User: The target is a DUF4258 domain-containing protein from Peptostreptococcaceae.

Target sequence: MIESLAEKIIRKNFEEGNYEITTHAFERMNERMIDIDDVERCVVQGETIEFQKDIDTKDIKVLFQEDTEDIPEFYVVVKASYDMPSIVTVCRTDSEVWECIDNVLRRKERFRR

Starting minibinder: QSLDELIREFLEAARARGGNFRLIDDEEANRSASASTIEFFAAILRLVVEEVRRASGGDSQAVAAAEAMLRRDILDWLNDDDDTDDFAADQ

Predicted structure:
Amino acid sequence: MIESLAEKIIRKNFEEGNYEITTHAFERMNERMIDIDDVERCVVQGETIEFQKDIDTKDIKVLFQEDTEDIPEFYVVVKASYDMPSIVTVCRTDSEVWECIDNVLRRKERFRR
Amino acid sequence: QSLDELIREFLEAARARGGNFRLIDDEEANRSASASTIEFFAAILRLVVEEVRRASGGDSQAVAAAEAMLRRDILDWLNDDDDTDDFAADQ
């Protein structure tokens, strides 16, 4: 239940422009040629592909894949927050790590917890 | 230098959209993380209670059941020591 709530609250905040970008994520966006419009569309419209838990803080992180009809080429990692979710990083899809099934990324079994 | 220029252009584009988003450093994000998570759980508990109350027409048993379920899910999330971050680095 909390994962689904985190996803919905993140999407709503992004639709409203209420979010933060870490310096790390900003640098990755520039290096990887992913602009803020791509990120916003990804979080608002893209499929959710994974939920992660930070072992120390218990933060909920949600991964959103690129909103595309082709193979998604990037995903955005967002830390949940009620008022101001934070973009943790933006990653290009590595085919060594991810497979695409029915247009949805899935982490290959050997890279799961 | 060029990083400073990129940041300035980013902030100006953000202001043009009317959004409230801001750039934060990684240390600031980490310092606030655990307080933010506790506040998040408190906020979603309140949200679920209010939403179920509205949708059920004030059915106190429906509200109590939904709250109890969410509290259980939160405790499971906090106490499950089998859960970890993904070991494949998302970088």

Model: All structures and binding changes here are computed, and none is confirmed by measurement.

User: Determine whether predicted binding rises after L70M+D85N.

Model: No, it is predicted to stay flat. In the binder's third helix, M70 touches target I2 where leucine touched target M1. Loop residue 85, previously marginal, gains a backbone hydrogen bond to target R113. The starting design stays.

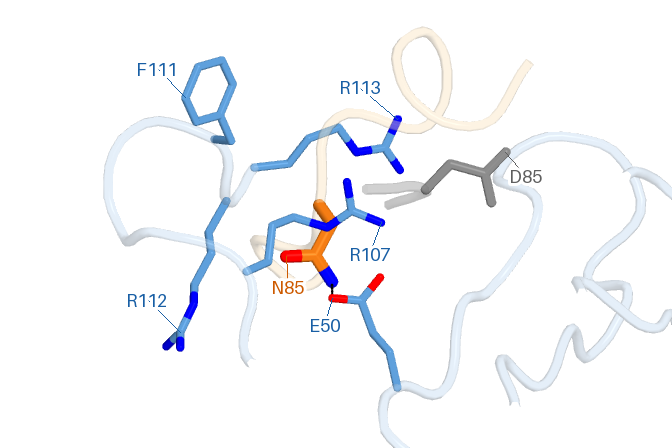
D85N near target R107, F111 and R113, with the old side chain overlaid on the new pose in gray, the new one in orange and target residues in blue. These views use one predicted model apiece and draw its polar contacts as dashes; the description keeps to bonds found in a majority of the models.

User: What's the likely effect of F21I?

Model: Likely a gain in binding. This strand position keeps its backbone bond to target G17 and its contact with target Y19, and now also packs against G17. Binder R17 adds a salt bridge to target E40. Isoleucine is compact and favors strands, which may explain the gain. This becomes the best design so far, the base for the next mutant.

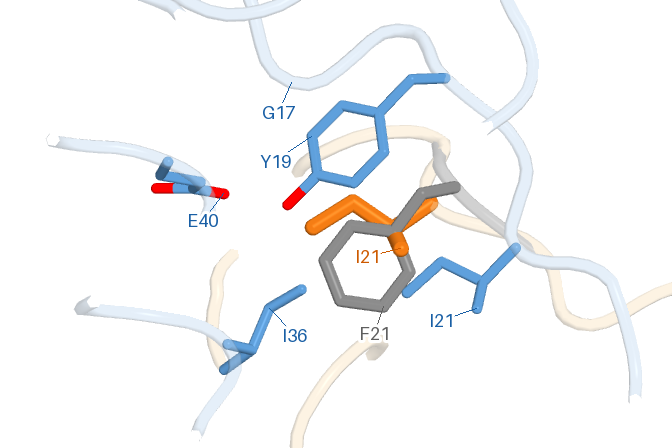
F21I beside target G17, Y19 and E40.

User: Rate I21W+D80E as positive, negative, or null for predicted affinity.

Model: Negative, most likely. Binder W21 reaches target I21 and I36 but stops packing against target G17, and binder F10 loses target I36. In the loop, E80 keeps the backbone bond to target K53. The bulky tryptophan may crowd F10, though its effect is not isolated. Neither mutation is kept.

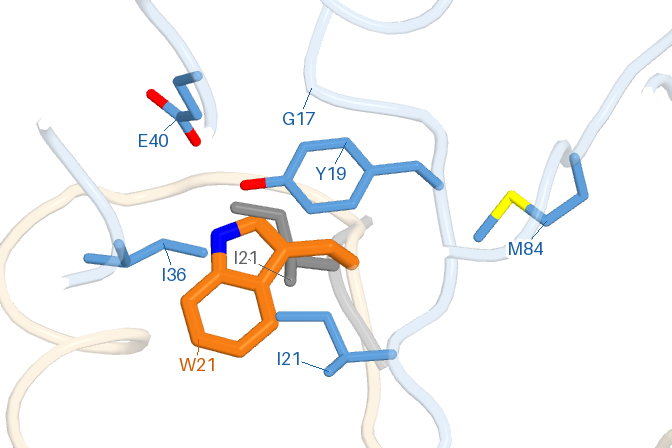
I21W among target Y19, I21 and I36.

User: What does A33K+D80S do to the binder's affinity for the target?

Model: Nothing meaningful; predicted affinity holds steady. K33, in the second helix, rests on target T57 as alanine did. S80 still bonds to target K53 through its backbone, which probably makes the side chain unimportant. The best design so far is unchanged.

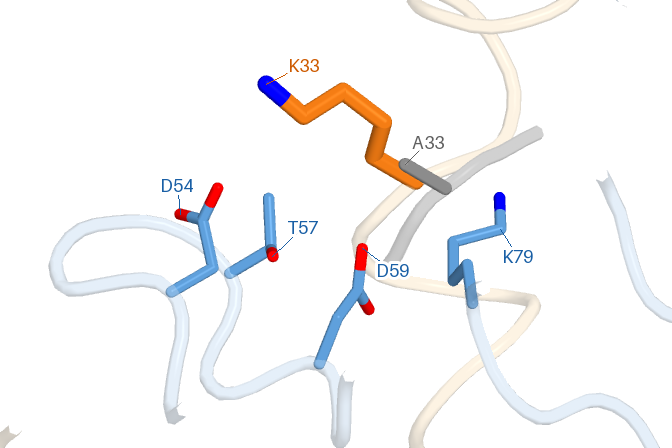
A33K near target T57 and D59.

User: Determine whether binding rises after R17K+A43R+D80W.

Model: No, modelled binding stays level. K17, in the first helix, preserves arginine's salt bridges to target D37 and E40, and W80 retains the backbone bond. R43 stays on target Y82 and pairs with target D83, but binder E39 now lies near that same negative charge, perhaps cancelling the benefit. None is carried forward.

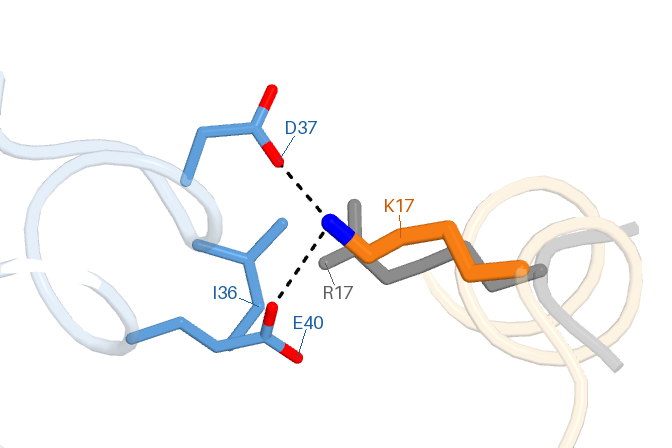
R17K facing target D37 and E40.

User: What's the likely effect of L47N+I74E+A88R?

Model: Likely a loss in binding. Binder N47 makes fuller contact with target Y82, while E74 and R88 lose faint contacts with target I2 and R107, respectively. Binder F41 loses target I60, and target I2 trades binder I44 for F40. A charge at 74 may unsettle this hydrophobic cluster, though any of the three could contribute. The mutant is dropped.

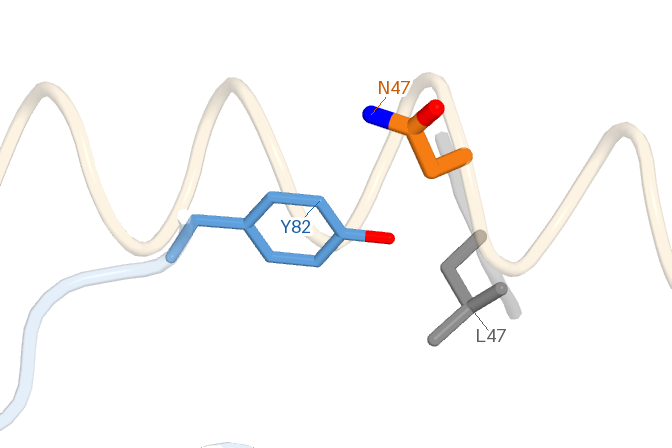
L47N next to target Y82.

User: Rate A43S as positive, negative, or null for affinity.

Model: Null, by prediction. Serine lies against target Y82 just as alanine did, suggesting this second-helix site accepts a small polar group without profiting from it. Alanine stays.

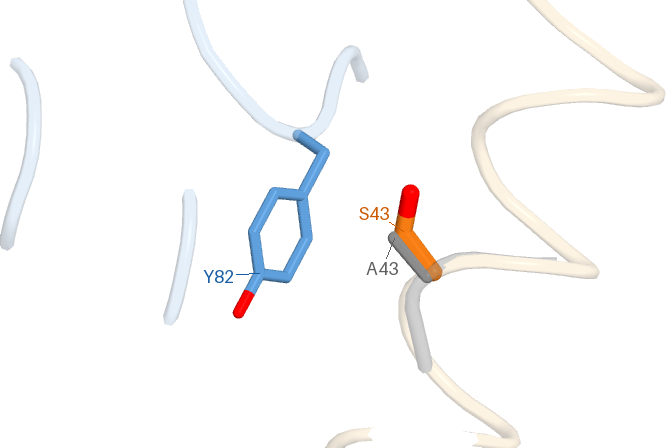
A43S beside target Y82.

User: What does D26Q+T37L+T84M do to affinity?

Model: Computed affinity hardly moves. In the second helix, Q26 gives up a hydrogen bond to the backbone of target H24, and L37 exchanges one to target D59 for packing against target K58 and D59. Loop residue M84 loses threonine's contact with target I55. The lost contacts may be minor or offset by the new packing. Nothing is retained.

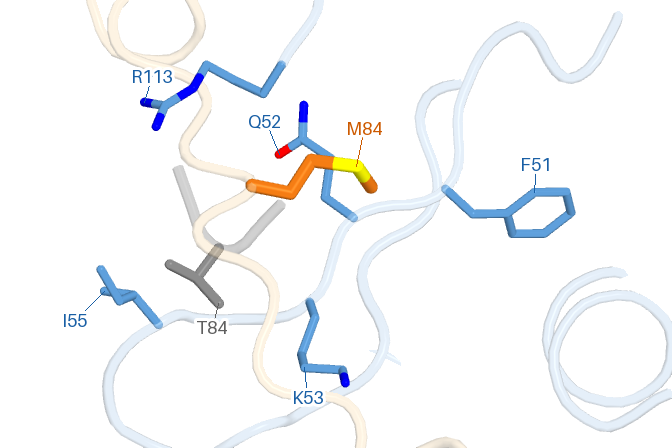
T84M near target Q52, K53, I55 and R113.

User: Determine whether binding rises after R22I+A33L+F40M.

Model: No, it is predicted to fall. Binder R22 made backbone bonds with target Y19 and I21 and a salt bridge with target E20; I22 has no lasting contact. L33 moves from target T57 to K58, and M40, in the second helix, misses target I60 and Y82, which phenylalanine reached. The binder shifts, and its L6 and F10 leave target F26. Lost strand pairing and lost aromatic packing are both plausible causes. All three are discarded.

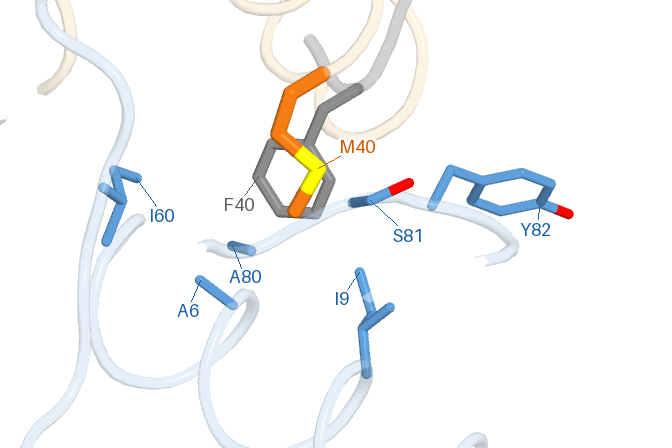
F40M among target A6, I9, I60 and Y82.

User: What's the likely effect of R22K+I44N+L78I?

Model: Weaker binding is expected. K22 keeps the strand pairing but loses target E20 and M84. In the second helix, N44 abandons target I2 and L5, instead touching target I9 and hydrogen bonding to target N13 and D83. In the third, I78 only grazes target K58, where leucine packed. Losing a hydrophobic side chain at 44 is a reasonable but unproven explanation. The best design so far stands.

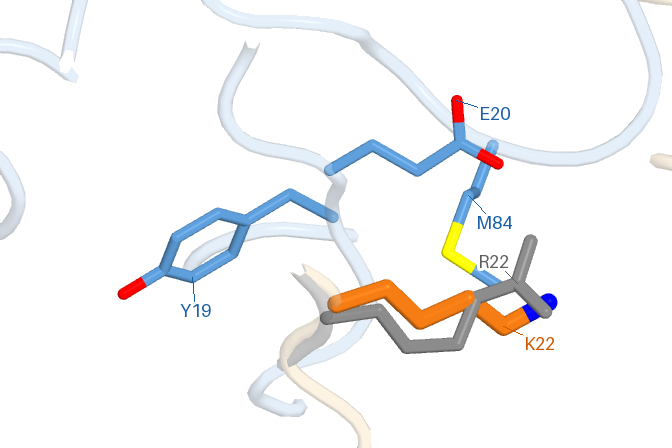
R22K near target Y19, E20 and M84.

User: Rate R22Y+L70K+D73S as positive, negative, or null for affinity.

Model: Strongly negative, in the prediction. Y22 keeps the backbone pairing and target M84 but has no salt bridge, and binder I21 loses its backbone bond to target G17. Binder K70 and M69 no longer pack against target M1, while S73 loses an already faint contact. Since methionine was tolerated at 70, a charge beside the target's hydrophobic N-terminus may be costly, but the tyrosine could share the blame. The mutant is dropped.

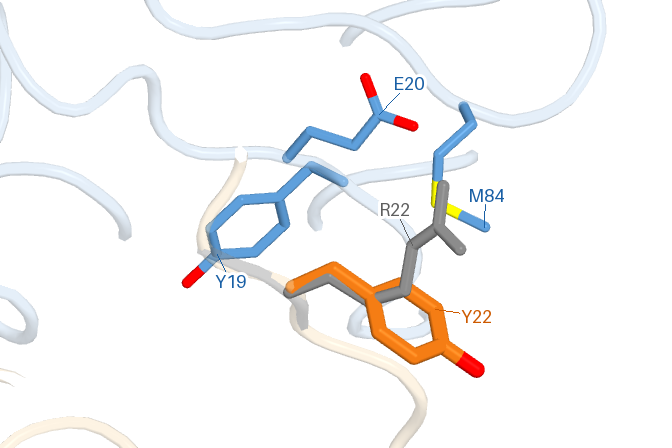
R22Y near target Y19, E20 and M84.

User: What does R22Q+D25S+D82E do to affinity?

Model: Predicted affinity holds steady. Q22 retains the backbone bonds and its contact with target M84, without the salt bridge to target E20. The binder's loop positions 25 and 82 have little or no contact either way. This suggests the salt bridge is dispensable, and that its loss alone does not explain the earlier declines. R22 stays, as do both aspartates.

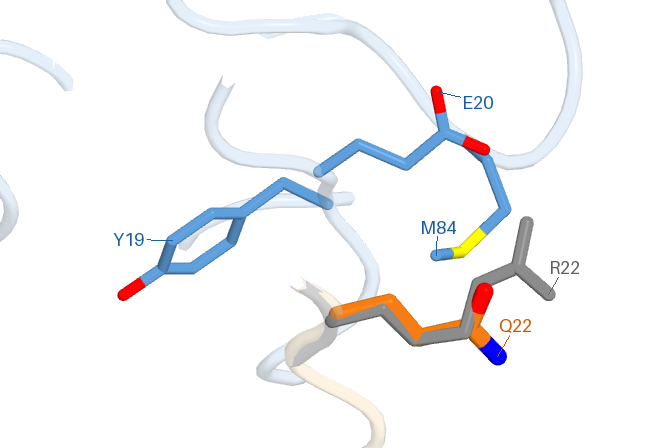
R22Q near target Y19, E20 and M84.

User: Determine whether binding rises after F41I.

Model: No, predicted binding falls sharply. From the second helix, F41 reached target I2 and I60, whereas isoleucine holds neither. Binder I44 also loses target I2, binder M69 loses target M1, and binder W77 loses target E3. The ring probably fills a space the shorter, branched side chain cannot, supporting the packing around it. Phenylalanine stays.

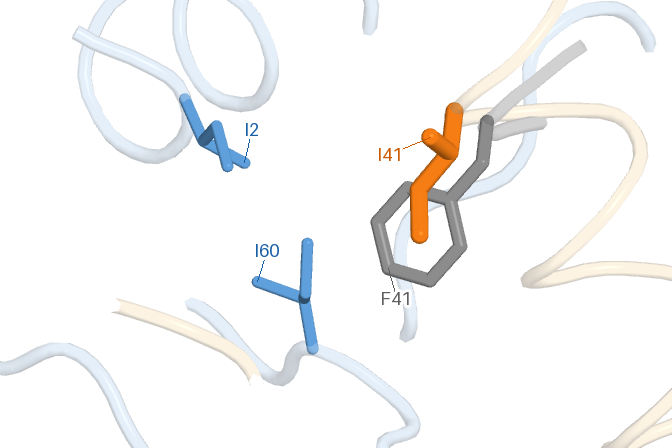
F41I opposite target I2 and I60.

User: What's the likely effect of I24V+A88P?

Model: Likely no real change. Valine, also a good strand former, preserves isoleucine's backbone bonds to target I21 and T23 and its packing against target E20 and T22. P88, in the tail, loses only a glancing contact with target R107. Neither is adopted.

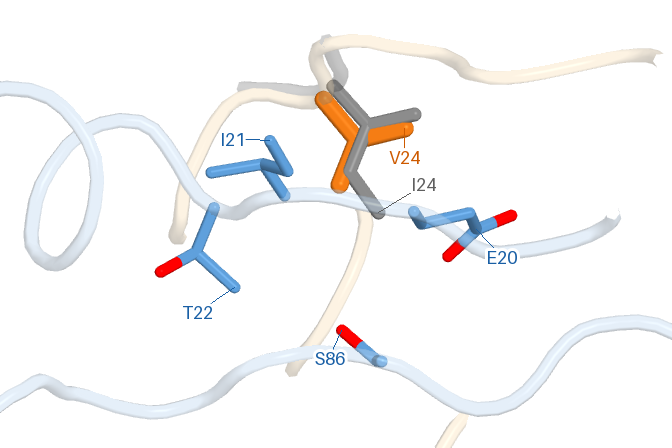
I24V alongside target E20, I21 and T22.

User: Rate G19R+A29L+D85S as positive, negative, or null for predicted affinity.

Model: Positive, most likely. All three positions previously made little contact. From its loop, R19 now hydrogen bonds to the backbone of target F14 and E15 and takes over the target E40 salt bridge from binder R17. L29, in the second helix, lies against target K79 and S86. S85 touches target Q52 and pairs with the backbone of target K53. These additions appear to outweigh binder I21 losing target G17, although no single mutation can be credited. This is now the best design so far.

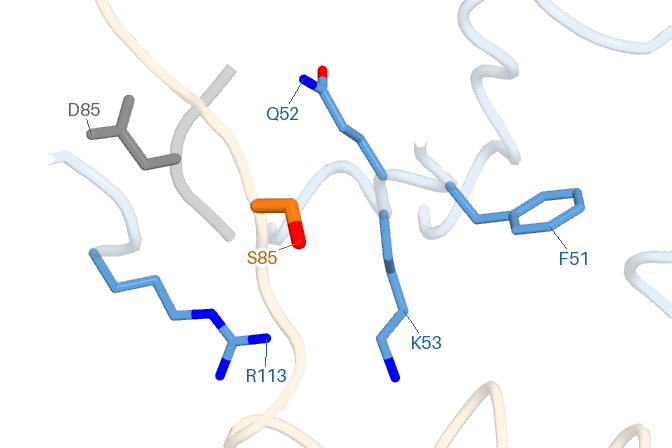
D85S near target Q52, K53 and R113.

User: What does I24V+A43G+W77Y do to affinity?

Model: No meaningful change is predicted. V24 again preserves the strand contacts, while G43 largely lets go of target Y82. In the third helix, Y77 keeps tryptophan's contacts with target I2, K53 and I60, loses target E3, and adds a hydrogen bond to the backbone of target D59. Another aromatic hydrogen bond donor seems an adequate substitute. None is carried forward.

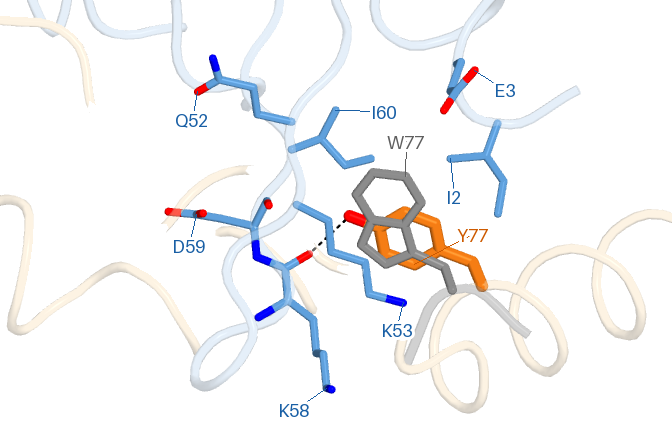
W77Y among target I2, K53, K58, D59 and I60.

User: Determine whether binding rises after L23I+S85N.

Model: Yes, it is predicted to rise. The binder's strand residue 23 switches from target I21 to target F26, which the first helix also covers. N85 stays on target Q52 but loses serine's backbone bond to target K53. Asparagine at 85 brought no evident gain in the first mutant, hinting that I23 matters more, but the contacts do not settle this. Both mutations join the best design so far.

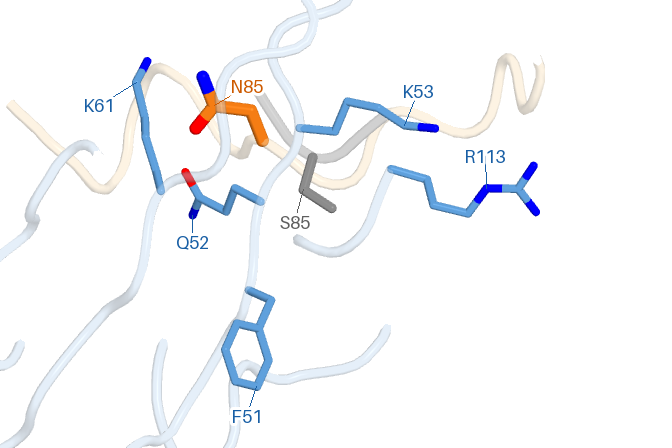
S85N near target Q52 and K53.

User: What's the likely effect of F10L+S34L+A89L?

Model: Likely little difference. In the first helix, L10 holds target F26 and I36 but loses target I21. In the second, L34 settles on target T57, which serine only brushed. In the tail, L89 loses alanine's contact with target V97. These may be small, offsetting changes, and none is kept.

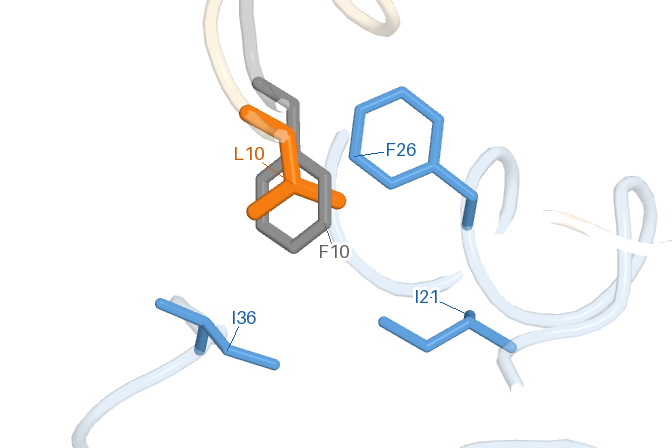
F10L beside target I21, F26 and I36.

User: Rate A33S as positive, negative, or null for predicted affinity.

Model: Null, most likely. S33 stays on target T57 and adds a hydrogen bond to target D59, while binder T37 switches from packing to hydrogen bonding with that aspartate. Such bonds may merely replace ones made with water. Alanine stays.

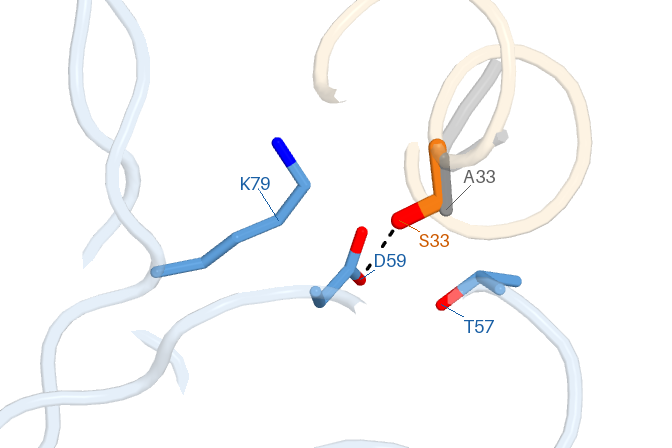
A33S near target T57 and D59.

User: Which design is best overall?

Model: The one carrying G19R+F21I+L23I+A29L+D85N. It is predicted to bind far better than the start, and its interface is modelled with confidence.

Final sequence: QSLDELIREFLEAARARGRNIRIIDDEELNRSASASTIEFFAAILRLVVEEVRRASGGDSQAVAAAEAMLRRDILDWLNDDDDTNDFAADQ

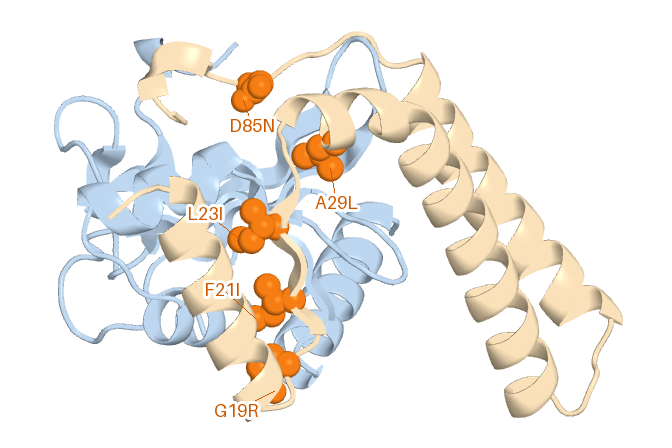
The final complex, with the target in pale blue, the binder in pale orange and side chains that differ from the start as orange spheres.

User: What does this target want from a binder?

Model: The predictions favor a binder strand, residues 20 to 24, paired with the target backbone from G17 to T23. Isoleucine suits binder positions 21 and 23, and either isoleucine or valine serves at 24. At 22, backbone pairing seems to matter more than charge. Alongside, hydrophobic binder residues L3, L6, I7 and F10 cover target F26.

They also favor aromatic and aliphatic packing around target M1, I2, L5, I9 and I60. Binder F41 has the clearest support, accompanied by F40, I44, a nonpolar residue at 70, and tryptophan or tyrosine at 77. At the edges, the favored combination has binder R19 reaching target E40, L29 against target K79 and S86, and a neutral polar residue at 85 beside target Q52. Binder positions 33, 43 and 80 accept several side chains with no evident reward.

Above all, the predictions argue against trading the binder's F41 ring for isoleucine. More tentatively, because these mutations came in groups, they disfavor a very bulky residue at binder position 21, loss of the ring at 40, polar or charged residues at 44, 70 and 74, and changes that pull the paired strands apart.